User: The target is a DUF1152 domain-containing protein from Halobacteria: METLEETFDHDRALVFGVGGCGDIVSTIPTARLLESHGVDIVLGGVAWERVVVDPTPGPRHFEEITGIEQLNDAAALASAETATQDGIEFAETHVARQYDEEVLLIDIGGGARGVAKGLDDACDQLDIDLVVGTDAGGDVLAAGDEPGIKSPLTDAVMLSVLDLLNVDTCLGMYGYGSDGELTLDEITAGIGRAARRDGLLGAWGLTPRIVDELDALLDEVTTEANRLPVEAARGKLGDEAIRDGERSVELTPASTVTFYLDPAAVAAGSALDTHVRDTESFEAAHEALSQAGYETELDLERRLTAQ

The starting minibinder is: SALEKLEDELHAILLPLHKQLWEFYKQGKRESPAAVELREIIDPLEDLLYIVIKAVKREQKAAKQ

Modelled complex:
């Protein structure tokens, strides 16, 4: 696709949170934009919860999950009843309950190639002709040499998946640094690299209706990275501390905007994509980044839960 | 196809260059002349990779018609 308006010429879109861990909240602005142009929406996300929700480190796999309609090894339909066998509910469970809708749940276990194959098959089964991945914060834009990289694994795999899919794809970057990982300069450079390749497709800002909807959803799915853009839309701008002061975020009017990018243009500039794009398991993707010298969010979770 | 092979070859060329760039970062040498020159070599290769990726996608779409 060459422009955001081409996304409106689709019948049914999957809009999913790229990073897991409540990133599904970042799908709402894009879902409402597409719906306003007559596109039917399926919301989705990756089966990986924050440690404060799920003390088991790493993503969950479908054999551990109940209350799903499994479509294949990578994709299942989740509902208000979806939970792990030990009773953990996903952000996707809360979204399904909030809207009384099924939500597509992604098992990342197949790595970039396995997940891409399963999502192509799920798109065929569900008549989905567009897939939009949204990322709260913009880590998906990383070139791979930024000092601030903290959670590269999920974003890299799912960026590769967006580039590998056979249906039309789009990447939405929301919050403009609201997770406190990449700096505003690093995110701006990432957008600039995509734009130089004609891969900046457009942008869409939060409206008051969407702000109110996100507020209500954030009562059920608590995430700082998705809360900060809502606060910025209400005039809370400037420096903010998150993670009990461990990170600083600068809120600007850009924090309220989703920037839409060609996944191929972003992937072409990503060392992280290069490391993971040929993987056929989650473990292989983690090992590829580990051998390249990256610490991943899986490593972090393992340390946090070892105590 | 020849274009699919070229895409694979460009990824294989870029991988060690990115590893070297990451080593400059870890040494605190991101802004050194050698690291800047390496980025200047990487950038046009990434631009070429993008062109090839789009051509492969068009080739695959045409084969389905």

Advisor: Every structure and outcome here reflects a computed view of the interface, not a laboratory measurement.

User: Does H11F/K57L in the binder compromise recognition of the target?

Advisor: Yes, predicted recognition is severely compromised. In the starting design, H11 hydrogen-bonds to and rests against target R277, while K57 makes a salt bridge and a backbone hydrogen bond with target D163. Neither hydrophobic replacement can form those bonds, and the variant cannot be placed reliably. The two effects cannot be separated.

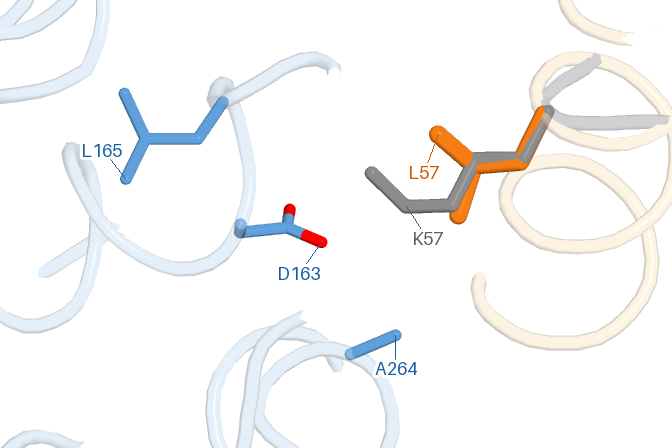
K57L, overlaid on the starting pose near target D163, L165 and A264, with the old side chain gray, the new orange and target residues blue. Only one of the repeated predictions is pictured each time, with dashes for its possible hydrogen bonds; some don't hold up in repeat predictions, and the text doesn't count them.

User: Is binding preserved, improved, or reduced following H18L?

Advisor: Reduced, in the prediction. H18 lies against target A271, and with leucine no dependable binding arrangement emerges. Histidine's flat, polar ring may suit this spot better.

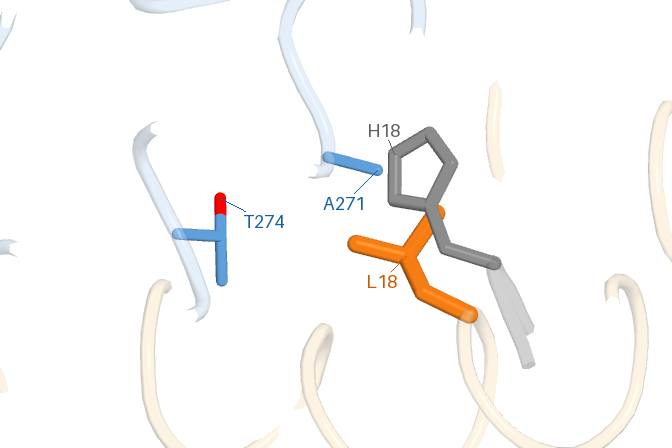
H18L beside target A271 and T274.

User: Would D43E/K64R likely compromise the binder's hold?

Advisor: Unlikely; the hold is predicted to tighten. D43 only grazes target R197, whereas the longer E43 forms a salt bridge with target R196. K64 hardly meets target N166, whereas R64 lies against it and hydrogen-bonds to its side chain and backbone. Either substitution could be responsible, and both enter the incumbent, the best design so far.

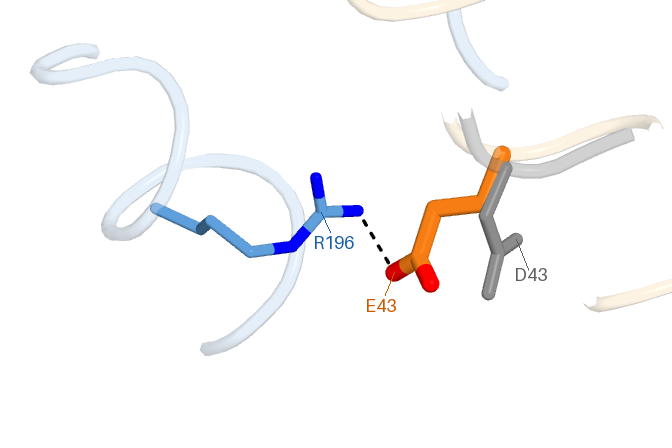
D43E beside target R196.

User: If the binder carried L21N, would its binding get stronger?

Advisor: Yes, predicted binding gets much stronger. L21 presses a nonpolar side chain against target D145, while N21 hydrogen-bonds to it. Giving that carboxylate a polar partner probably outweighs the lost contact between binder W22 and target G293. The incumbent takes on N21.

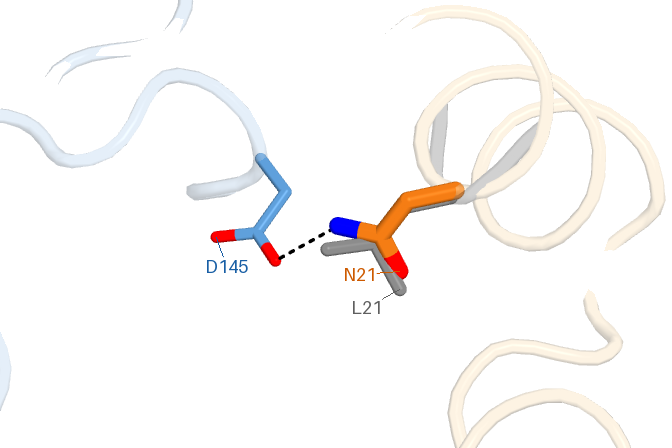
L21N beside target D145.

User: Does E46M/Y50A compromise recognition?

Advisor: No, predicted recognition is essentially unaffected. M46 retains contact with target A268 and G269 but loses the salt bridge to target R197. A50 still touches R197, but gives up tyrosine's hydrogen bonds and its packing against target A264 and A265. New contacts may compensate: binder E43 pairs with R197, and binder I53 meets A264 and A268. The incumbent stays.

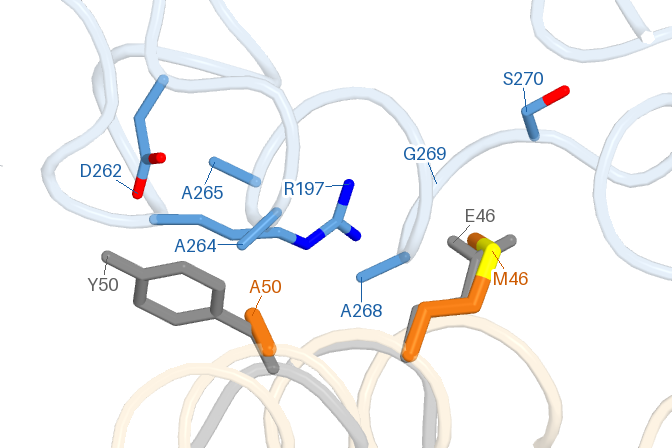
E46M/Y50A among target R197, D262, A264, A265, A268 and G269.

User: Is binding preserved, improved, or reduced following H18V?

Advisor: Greatly reduced, by prediction. The incumbent's H18 touches target A271 and T274, but the shorter valine reaches only A271. Since leucine also fares poorly, hydrophobicity alone seems a weak substitute for histidine's shape and polarity.

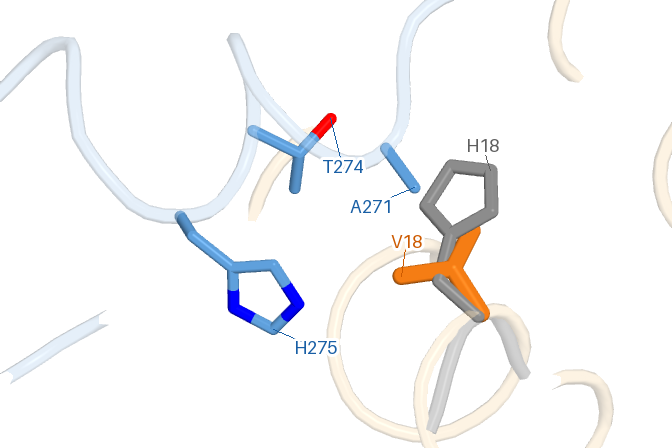
H18V near target A271, T274 and H275.

User: Would D8E/L15F likely compromise the hold on the target?

Advisor: Yes, the modelled hold weakens. Binder position 8 makes no lasting contact with the target as either acid, and F15 touches target T274 and H275 just as L15 does. Binder K19 loses target H275, while binder W22 regains target G293. The ring may be too bulky, though its effect is not isolated.

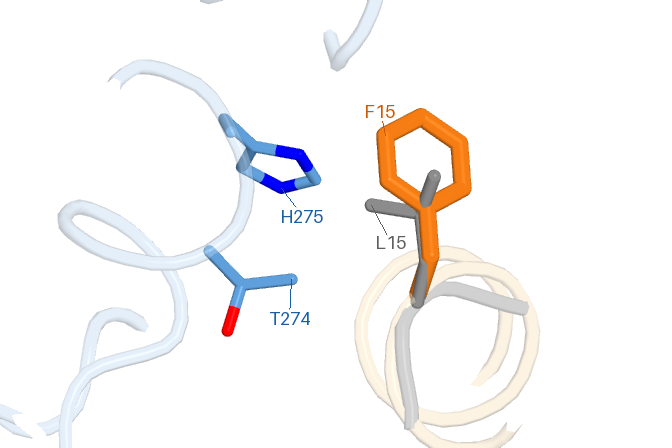
L15F beside target T274 and H275.

User: If the binder carried D47F, would it bind more strongly?

Advisor: No, binding is expected to weaken instead. D47 forms a salt bridge with target R197, while phenylalanine merely leans on that arginine. Packing apparently does not repay the lost charge pairing.

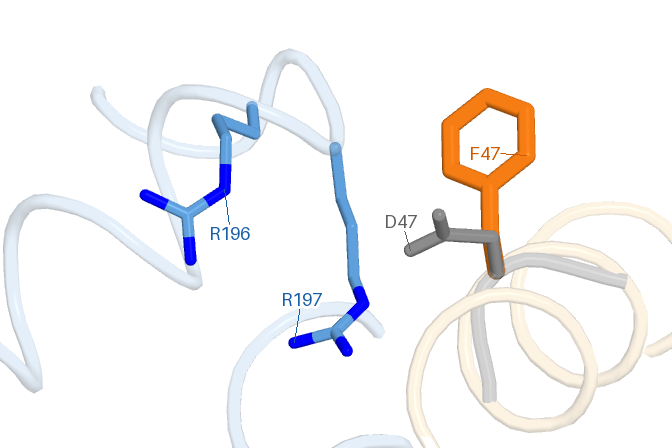
D47F near target R196 and R197.

User: Does N21D compromise recognition?

Advisor: Yes, computed recognition suffers badly. The hydrogen bond from N21 to target D145 gives way to two neighboring negative charges. Asparagine and aspartate are nearly the same size, so repulsion and the missing donor are the likely causes.

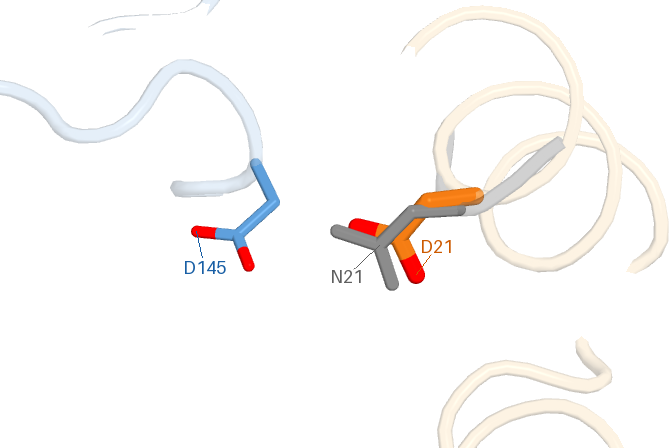
N21D beside target D145.

User: Is binding preserved, improved, or reduced following L15A/R30E?

Advisor: Improved, according to the prediction. A15 only brushes target T274 and H275, where leucine nestles against them, and E30 gives up arginine's marginal contact with target D145. The benefit may be indirect: binder H11 gains a hydrogen bond to T274, binder K19 trades H275 for a hydrogen bond to the backbone of target Q291, and binder W22 meets target G293. Neither substitution can be credited alone, and both join the incumbent.

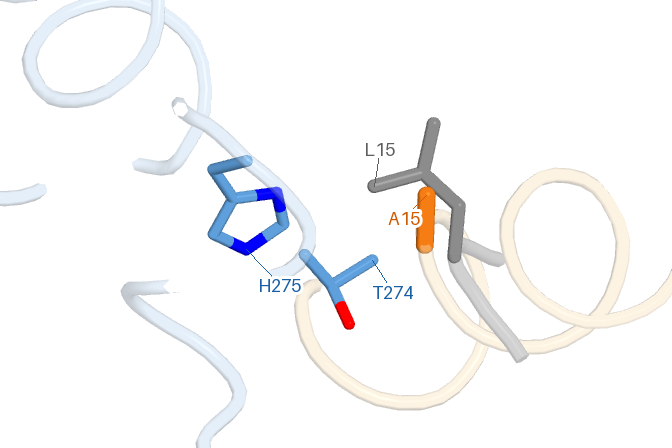
L15A beside target T274 and H275.

User: Would W22D likely compromise the binder's hold?

Advisor: Yes, the predicted hold is far weaker. W22 spreads across target D145, G293 and Y294 and hydrogen-bonds to the G293 backbone. With aspartate, the binder's placement becomes uncertain, plausibly because a broad packing surface disappears and a negative charge arrives near D145.

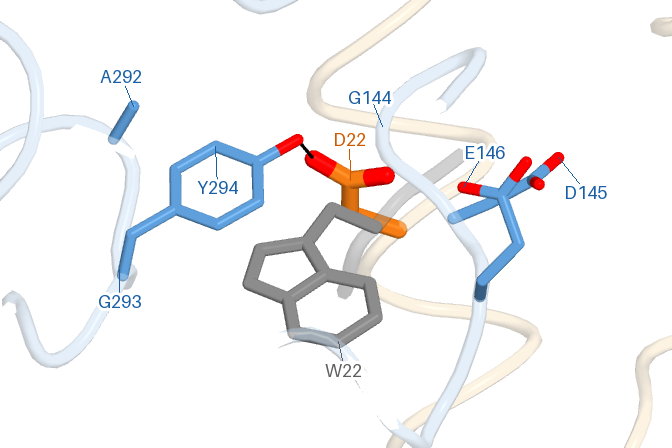
W22D among target D145, E146, G293 and Y294.

User: If the binder carried K57H, would its binding get stronger?

Advisor: No, predicted binding stays about the same. Histidine keeps the hydrogen bond to the backbone of target D163 and replaces lysine's salt bridge with another hydrogen bond. A polar partner therefore seems sufficient here. The incumbent keeps K57.

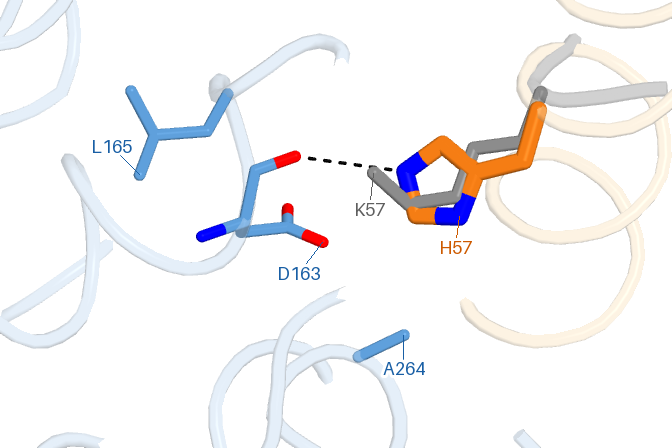
K57H near target D163, L165 and A264.

User: Does W22M compromise recognition?

Advisor: No, modelled recognition is about unchanged. Of tryptophan's target partners, methionine retains only Y294. Binder K26 now touches target G293, binder K19 moves from target Q291 back to H275, and binder H11 loses its hydrogen bond to target T274. Set beside the aspartate result, this suggests that a sizable hydrophobic side chain matters more than the ring itself. W22 stays.

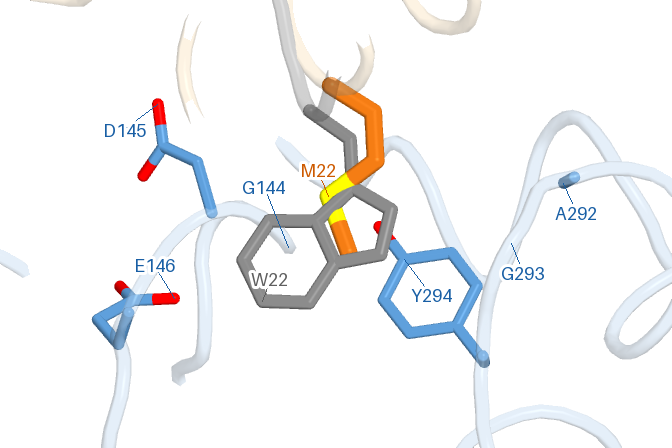
W22M among target D145, G293 and Y294.

User: Is binding preserved, improved, or reduced following A15E?

Advisor: Preserved, as predicted. Glutamate makes fuller contact with target T274 than alanine does, and binder K19 returns to target H275. However, the hydrogen bonds from binder H11 to T274 and from K19 to target Q291 disappear. These changes may cancel out, and the incumbent retains A15.

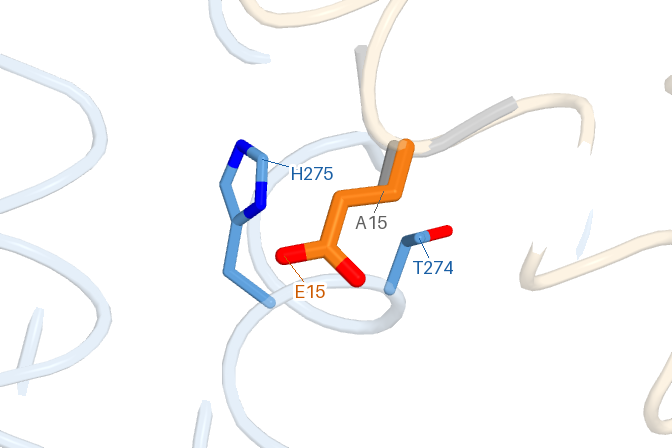
A15E beside target T274 and H275.

User: Would Y50Q likely compromise the hold on the target?

Advisor: Yes, a large loss is predicted. In the incumbent, Y50 covers target R197, A264 and A265, and hydrogen-bonds to target D262 and the R197 backbone. The glutamine variant has no trustworthy placement. Losing the ring cannot be the whole explanation, since alanine is tolerated alongside E46M. A polar amide may suit this alanine-rich patch poorly, or M46 may cushion the loss; the contacts do not settle it.

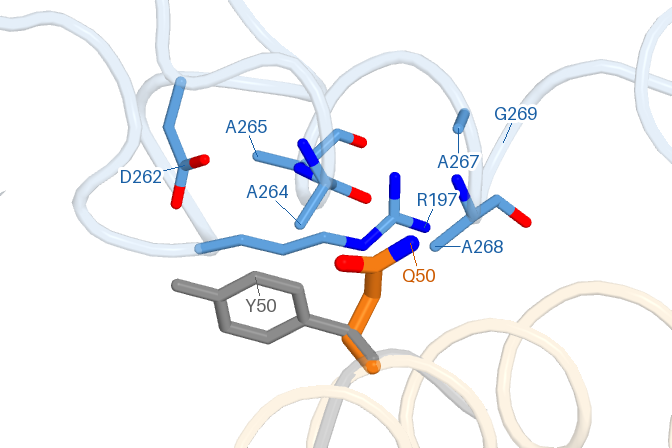
Y50Q, overlaid on the incumbent's pose near target R197, D262, A264 and A265.

User: If the binder carried Y25V, would it bind more strongly?

Advisor: Yes, computed binding gets stronger. The incumbent's Y25 rests against target D145, while V25 contacts both D145 and P147. The compact, branched side chain may fit this target loop more snugly. V25 passes into the incumbent.

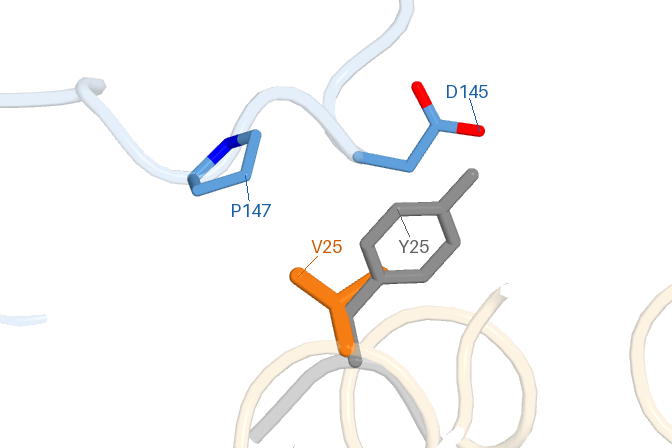
Y25V beside target D145 and P147.

User: Does E43S compromise recognition?

Advisor: No, predicted recognition holds roughly level. Serine loses the salt bridge to target R196 and finds no consistent partner. That bridge thus looks dispensable in this design, perhaps because binder D47 also pairs with R196. The incumbent keeps E43.

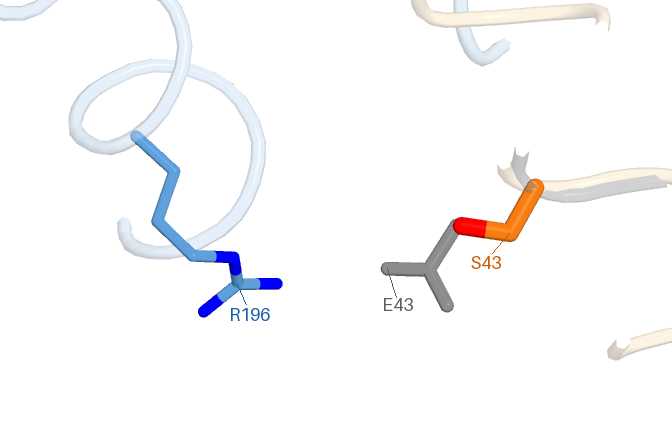
E43S beside target R196.

User: Which design ranks highest overall?

Advisor: The incumbent carrying L15A/L21N/Y25V/R30E/D43E/K64R, which is predicted to bind far better than the start and has a confidently modelled interface: SALEKLEDELHAILAPLHKQNWEFVKQGKEESPAAVELREIIEPLEDLLYIVIKAVKREQKAARQ

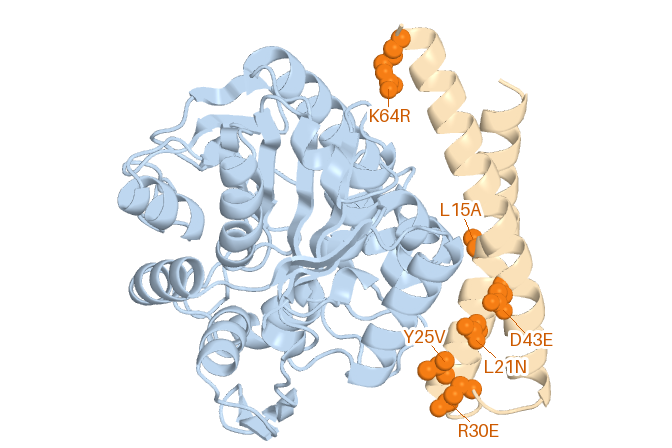
The whole final complex, with the target pale blue, the binder pale orange and side chains that differ from the start as orange spheres.

User: What does this target want from a binder?

Advisor: On the binder's first helix, the predictions favor a neutral hydrogen-bond donor at 21 facing target D145, histidine at 18 against target A271 and T274, tryptophan or methionine at 22 against target Y294, and compact valine at 25 by target P147. Alanine at 15 is favored together with E30.

On the second helix, they favor an acid at 47 for target R196 and R197, and tyrosine over glutamine at 50. R64, bonding to target N166, is favored jointly with E43, although 43 also accepts serine. Lysine or histidine at 57 suits target D163, and H11 on the first helix gives target R277 a polar partner.

The predictions argue against aspartate at binder positions 21 or 22, leucine or valine at 18, phenylalanine at 47, the D8E/L15F pair, and making 11 and 57 hydrophobic together.